User: The target is adenylyl-sulfate kinase from Burkholderiaceae: MSTTNLHVNPNNSHECNAIPPVLWLTGLSGAGKSTIARALCASLKANGKRTVTLDGDELRAGICSDLGFSVADRDENIRRIAHIAKLFNNEHYVTIVATISPLASQRTLARSIIGAGFIEVYVCTPLQECIRRDPKGLYARASRGEVRDFSGISSAYECPLHPDVMLDTSGITVESAVASILPLIDFLAPNVAFDGSKETPDRRSPVTTSPRDRRTST

The starting minibinder is: MSERARRFLEALRRLAESPGYEVTIEVAKEEELEALREYAAKSGEPAVFLYDPESEEVYRVQIRRR

Computed backbone of the complex, before any changes:
């Protein structure tokens, strides 16, 4: 793989000041959110974009390990994830969040924290298909009573009424689902060249807001 | 048109002008969404839908490499 194609990208400065997207993937457990997020992240990185995934299950193993699944704990979990996503967004990352976020109020909170880059992506997979897939064994455990407050089974999942993007995964592979949105996401992402060997920059303001790029203002 | 929908549609327009991509957009009212989803499912094509809350329109988007 040669890096020269990325180096000569003709879309050079028009989108420098564009707000990077924060893709907030919502949907039932087993809908494919984590798999789609990982695949999108890998593809965007291969295209030279600064990209990170924030996976709800992984965060619960670390920074959110003190939180359970009560409404209050789910609200706090969403608050922490949204603030982490905002920090990455401010650093010009495309940020892909994969978390159930079952309540409309939780997704509204995330939008209010993250701001203009927030894109609600509803991964539409019917509950029966999520149960059939059961990739983490959670539905089987829930059926044996080993998991309480399981969204879509013993607690509510409020389908997004008006998501920004609906990704219908009925009858398609993860690769097809990723291919269906990747060019759009890639185009929305800022054209920040890879700069690991250039160490100049104070594009983040150490004292004041002093951006070094020319402004392409509204 | 909402600012969110405008941003997506402008990105799609520019993408369609880029070499290597073909973009198809079908527009319908929100109440027609299920019919569009059924049609898409029969074709075997991925289904991405963008929603504009101001116009209550749904956009089915297909992006293909040439």

Where do they meet?

Advisor: The binder's second strand pairs with the target's strand at Met166, near His162 and Asp168. Its first helix covers a hydrophobic patch around target Pro183, Leu184, Phe187 and Leu188. Residues numbered above 66 are the target's; the rest are the binder's unless stated. All structures and binding changes here are computed predictions, unconfirmed by measurement.

User: Does R7N/L12W/G44F reduce the binder's affinity?

Advisor: Yes, predicted affinity falls sharply, and no reliable pose emerges. In the starting helix, Arg7 hydrogen-bonds to target Ile19's backbone and Leu12 rests on Leu184, while loop residue Gly44 grazes Ile172. The new aromatic rings may be too bulky.

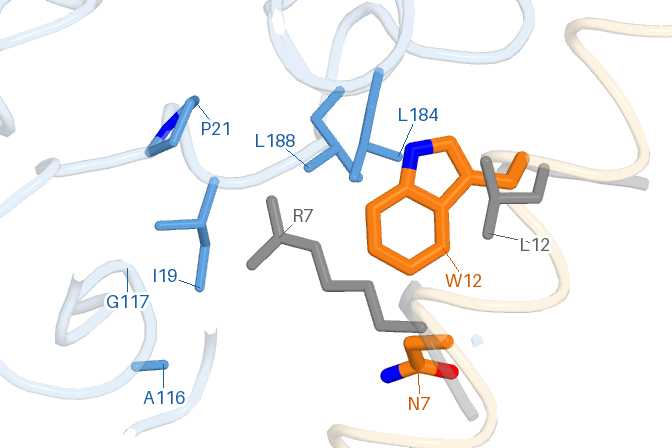
R7N/L12W overlaid on the earlier pose near target Ile19 and Leu184, with old side chains gray, new ones orange and target residues blue. Here and below, any dashes link polar atoms that lie close in one sampled model; the description keeps to bonds found in a majority of the models.

User: How would the binder fare with R4K/F8Y/E30K?

Advisor: Likely far worse. In the first helix, Lys4 keeps the Asp164 salt bridge, but Tyr8 loses phenylalanine's contacts with Asp164 and Val165, perhaps because its hydroxyl fits poorly. In the second, Lys30 loses glutamate's hydrogen bond to His162.

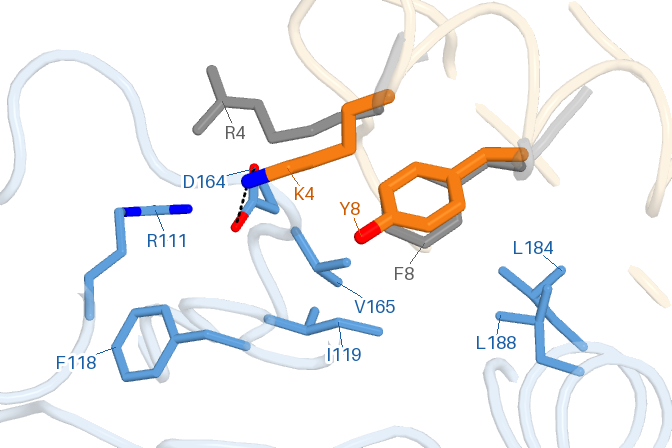
F8Y/R4K near target Arg111, Ile119, Asp164 and Val165.

User: If L15I/V48I were made, would binding suffer?

Advisor: No, predicted binding improves, making this the parent sequence for further edits. Helix residue 15 keeps Pro183 and adds Phe187. Strand residue 48, previously against Ser180, now also reaches Val165 and Ile181. The extra hydrophobic packing plausibly outweighs Ala47's lost backbone bond to Asp168.

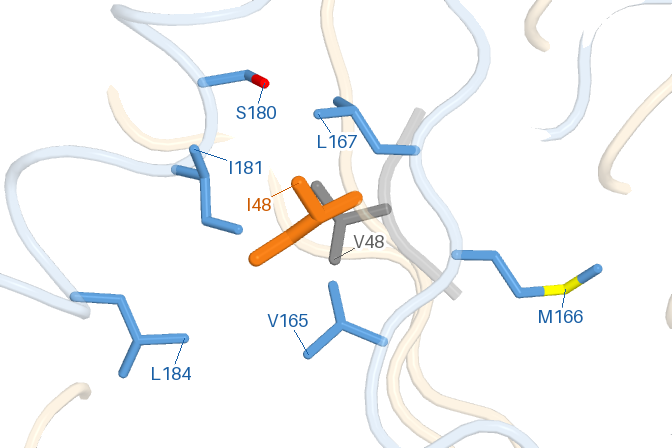
V48I near target Val165, Ser180 and Ile181.

User: Does L33E/R37K/G44K/F49R make it stickier?

Advisor: No, it is predicted to be much less sticky. On the second helix, Lys37 loses arginine's Asp168 salt bridge and Met166 packing, and Glu33 loses a faint Met166 contact. Arg49 still touches Met166 but lacks the backbone bond. Surrounding methionine with more charge may be costly.

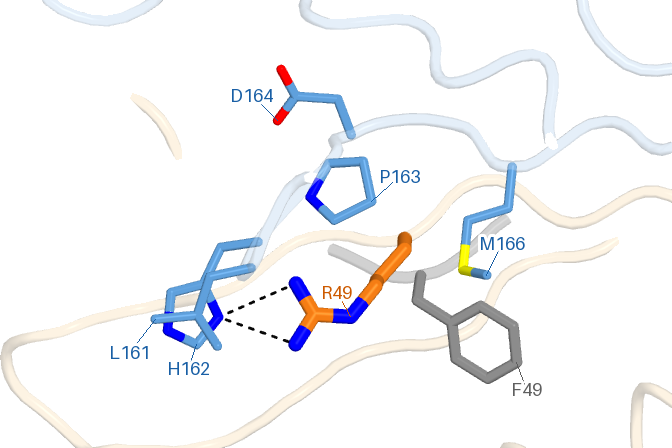
F49R near target His162 and Met166, with the old binder overlaid on the new pose.

User: Does E30G/I48V reduce affinity?

Advisor: Yes, computed affinity drops steeply. Gly30 gives up the His162 hydrogen bond, and Val48 no longer reaches Val165. Glycine may also loosen the second helix; this round cannot separate these effects.

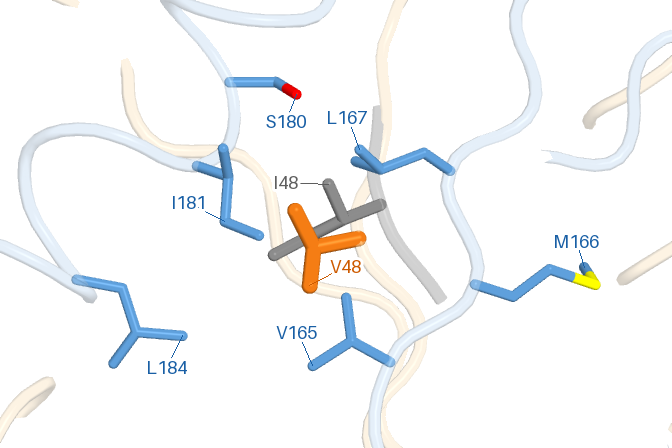
I48V near target Val165, Ser180 and Ile181.

User: How would L12R/I15E compare with the parent sequence?

Advisor: Likely much worse, with no dependable pose. Leu12 and Ile15 cover Pro183, Leu184 and Phe187, a nonpolar surface that probably cannot compensate for burying charges.

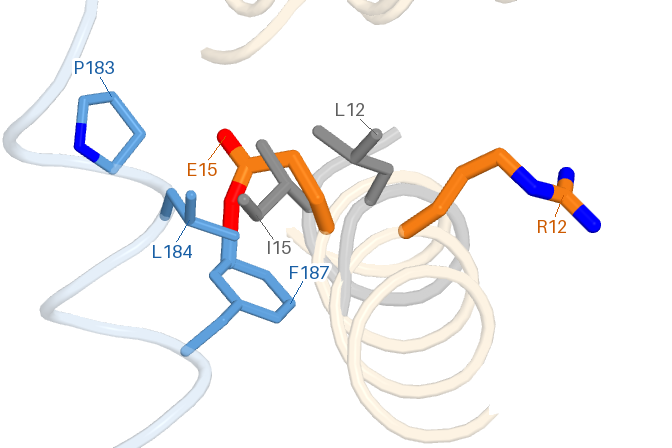
I15E/L12R near target Pro183, Leu184 and Phe187.

User: Would binding suffer with I15L/I63P?

Advisor: Yes, predicted binding suffers badly, and placement becomes uncertain. Both isoleucines touch Pro183 in the parent sequence. Leu15 is compatible with the starting pose, so suspicion falls on proline, which lacks a backbone NH and could disrupt the third strand.

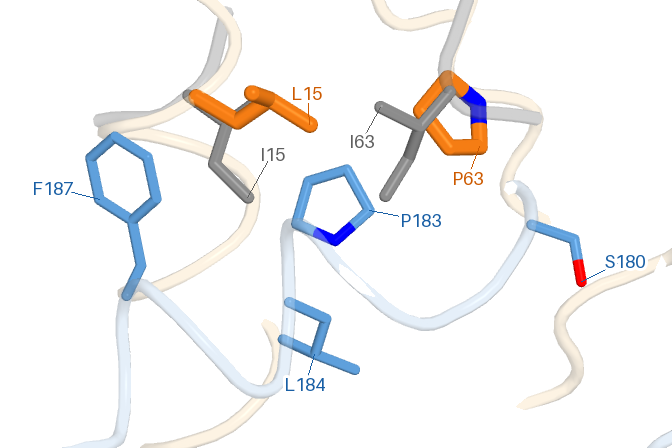
I15L/I63P overlaid on the earlier pose near target Pro183 and Phe187.

User: Does A11M/L12S/A47L/I63V make it stickier?

Advisor: No, far less sticky in the prediction, which settles on no clear pose. Shortening Leu12 and Ile63 could uncover Leu184 and Pro183, while enlarging two alanines that only brush the target could cause crowding.

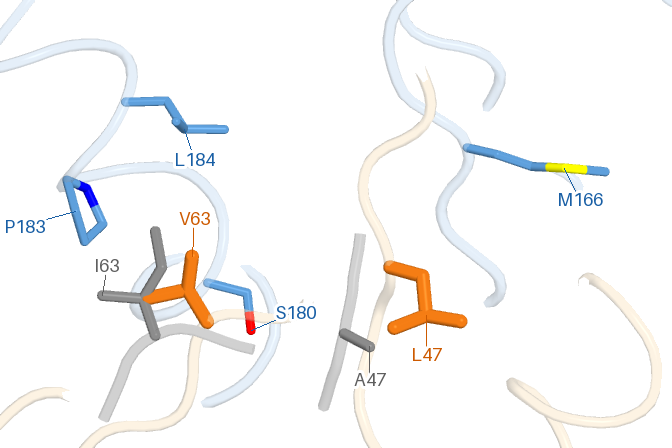
I63V/A47L near target Met166, Ser180 and Pro183.

User: Does E30L/F49Y/Y51Q reduce affinity?

Advisor: No, predicted affinity increases, and this becomes the parent sequence. Gln51 keeps tyrosine's His162 hydrogen bond and adds a backbone bond to Asp164, while Tyr49 preserves the Met166 pairing. Arg14 gains a bond to Phe187's backbone. Longer strand pairing may offset Leu30's loss of the His162 bond.

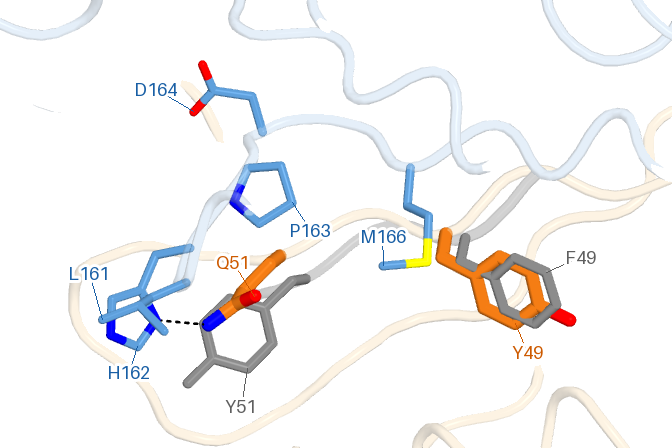
Y51Q/F49Y near target His162, Asp164 and Met166.

User: Were the binder to carry A11F/I48V, how would it fare?

Advisor: Likely far worse, without a trustworthy pose. Ala11 lies against Leu188, where a ring may not fit, and valine could again forfeit Ile48's reach to Val165.

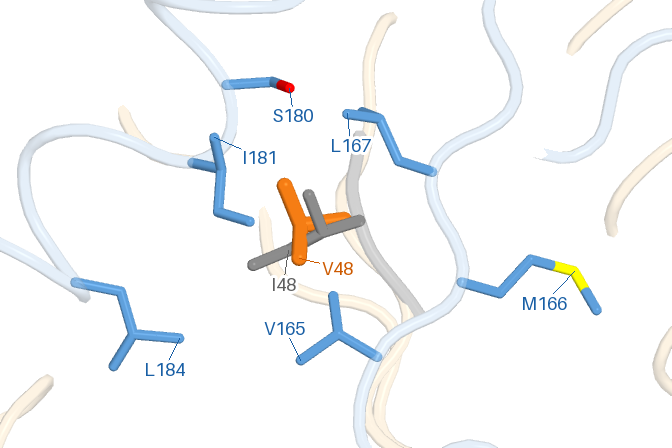
I48V overlaid on the earlier pose near target Val165, Ser180 and Ile181.

User: If R13Y/Q51N were made, would binding suffer?

Advisor: Yes, it is expected to weaken. Asn51 retains glutamine's bonds to His162 and Asp164, while helix residue 13 loses its contact with target Val8. That small difference does not clearly explain the result.

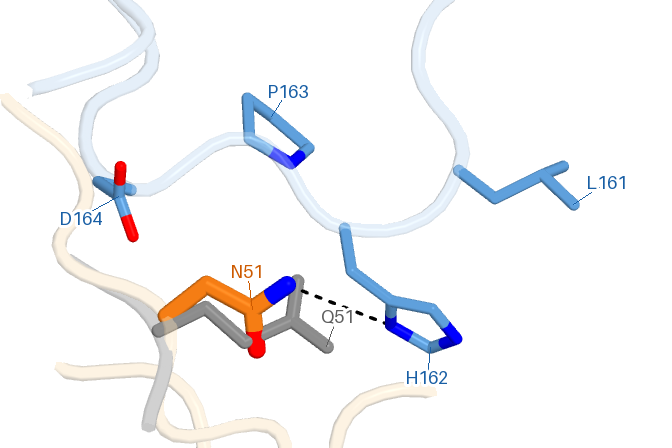
Q51N near target His162 and Asp164.

User: Does I15W/P46N/Y49M/L50H make it stickier?

Advisor: No, modelled binding is far weaker and the pose unresolved. The replaced residues touch Pro183 and Phe187 from the helix, Ser176 from a loop, and Met166 and Val165 from the strand. Tryptophan's bulk or histidine's polarity might upset this packing.

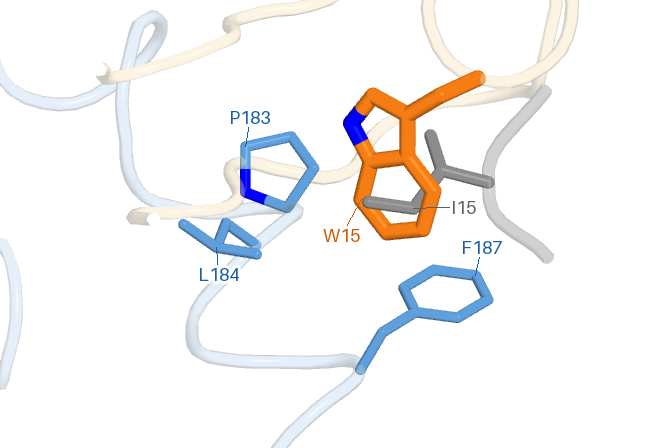
I15W overlaid on the earlier pose near target Pro183, Leu184 and Phe187.

User: Does I25F/Y49L reduce affinity?

Advisor: Yes, predicted affinity decreases greatly. Leu49 keeps the Met166 contacts, but the binder shifts and Arg14 loses its bond to Phe187. Position 25, in the first strand, has no persistent target contact either way, so phenylalanine might disturb the binder's own fold.

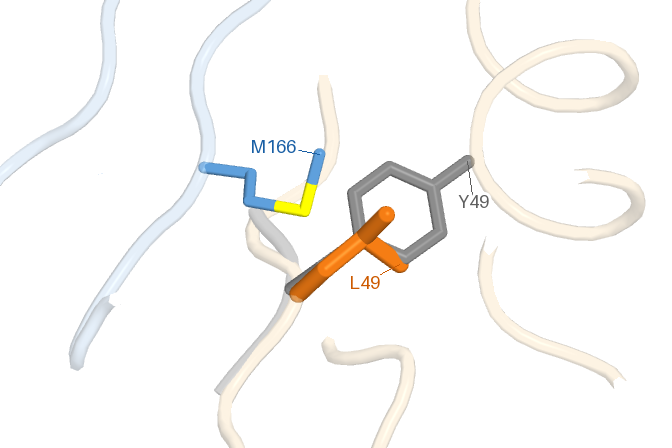
Y49L beside target Met166.

User: How would R7S/F8L/K42R/E57R fare?

Advisor: Likely better, and it becomes the parent sequence. Ser7 drops the bond to target Ile19. Leu8 keeps Leu184 but gives up Ile119, Asp164, Val165 and Leu188. Positions 42 and 57 remain off the interface. Elsewhere, Ile15 trades Pro183 for Leu184 and Pro53 meets His162. With so much lost, the contacts leave the gain unexplained.

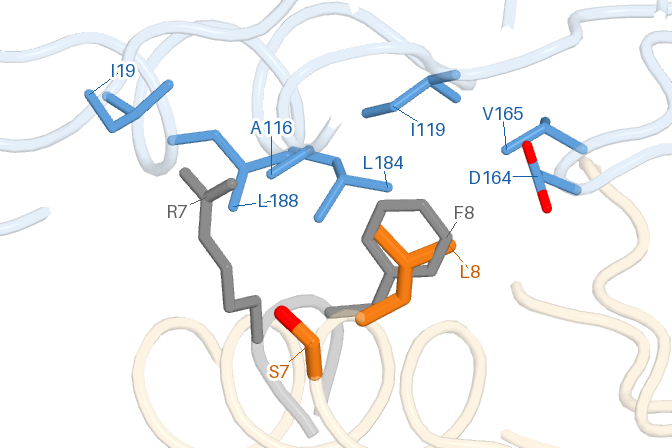
F8L/R7S near target Ile19, Ile119, Val165 and Leu184.

User: Would binding suffer with L8M/A11W/Y49F?

Advisor: Yes, severely, according to the prediction. Trp11 adds Leu188 to alanine's Phe187 contact and Phe49 retains Met166, but the binder shifts. Met8 only grazes Leu184, and Leu12 leaves it. The large indole may pry the helix away.

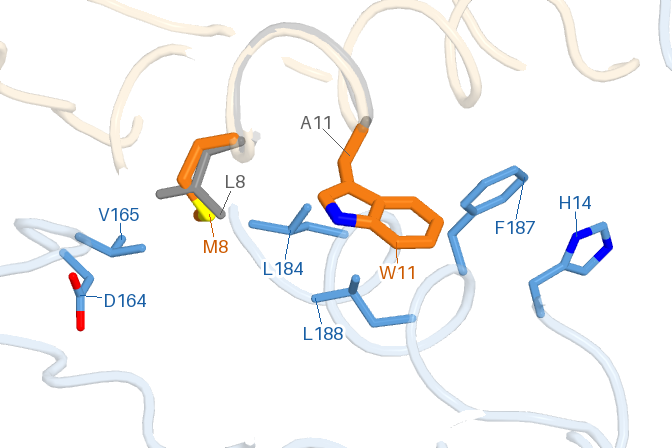
A11W/L8M near target Leu184, Phe187 and Leu188, with the old binder overlaid on the new pose.

User: Does I15L/S18Y make it stickier?

Advisor: No, it is predicted to be less sticky. Tyr18 gives its loop a new Phe187 contact, while Leu15 keeps Phe187 but swaps Leu184 for Pro183. Isoleucine's branching may suit this patch better, though neither edit is tested alone.

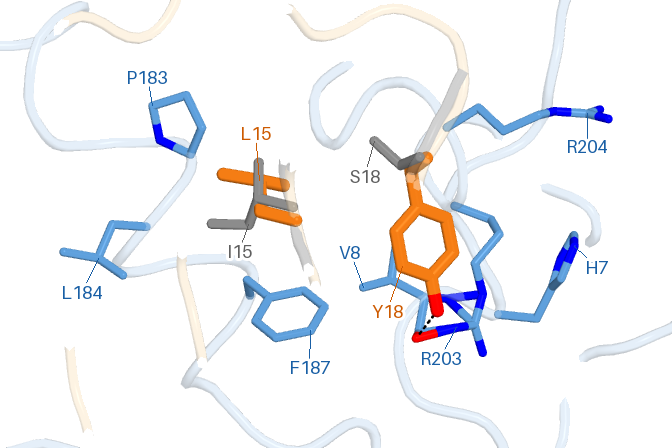
S18Y/I15L near target Pro183, Leu184 and Phe187, with the old binder overlaid on the new pose.

User: Does L8F/I63H reduce affinity?

Advisor: Yes, predicted affinity falls heavily, leaving no credible pose. In the parent sequence, Leu8 touches Leu184 and Ile63 touches Pro183. Earlier designs accommodate Phe8, so polar histidine beside Pro183 seems the likelier problem.

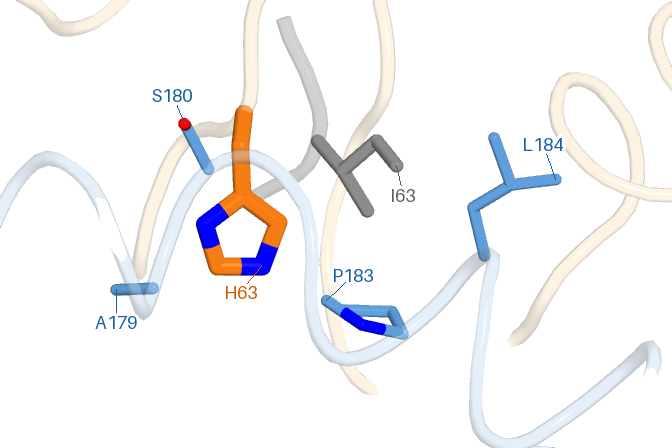
I63H overlaid on the earlier pose near target Ser180 and Pro183.

User: Which design comes out best?

Advisor: The one combining L15I/V48I, E30L/F49Y/Y51Q and R7S/F8L/K42R/E57R, predicted to bind far better than the start through a confidently modelled interface: MSERARSLLEALRRIAESPGYEVTIEVAKLEELEALREYAARSGEPAIYLQDPESERVYRVQIRRR

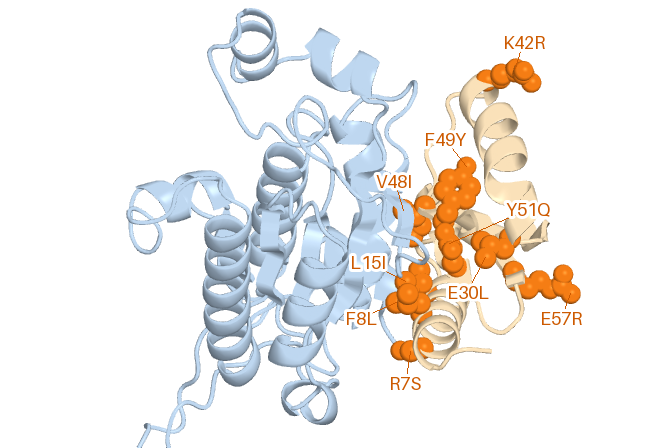
The final complex, with the target pale blue, the binder pale orange and side chains changed from the start as orange spheres.

User: What does this target want from a binder?

Advisor: The predictions favor medium-sized aliphatic side chains on the hydrophobic patch: Leu8, Leu12 and Ile15 around Leu184, Ile63 on Pro183, and Ile48 and Leu50 at Val165. They also favor Tyr49 pairing with Met166's backbone, Gln51 hydrogen-bonding to His162 and Arg37 forming a salt bridge with Asp168.

They disfavor bulk at position 11, charges or large rings at 12 and 15, proline or histidine at 63, and added charge around Met166. Every round combines edits, so these preferences for single positions remain inferences.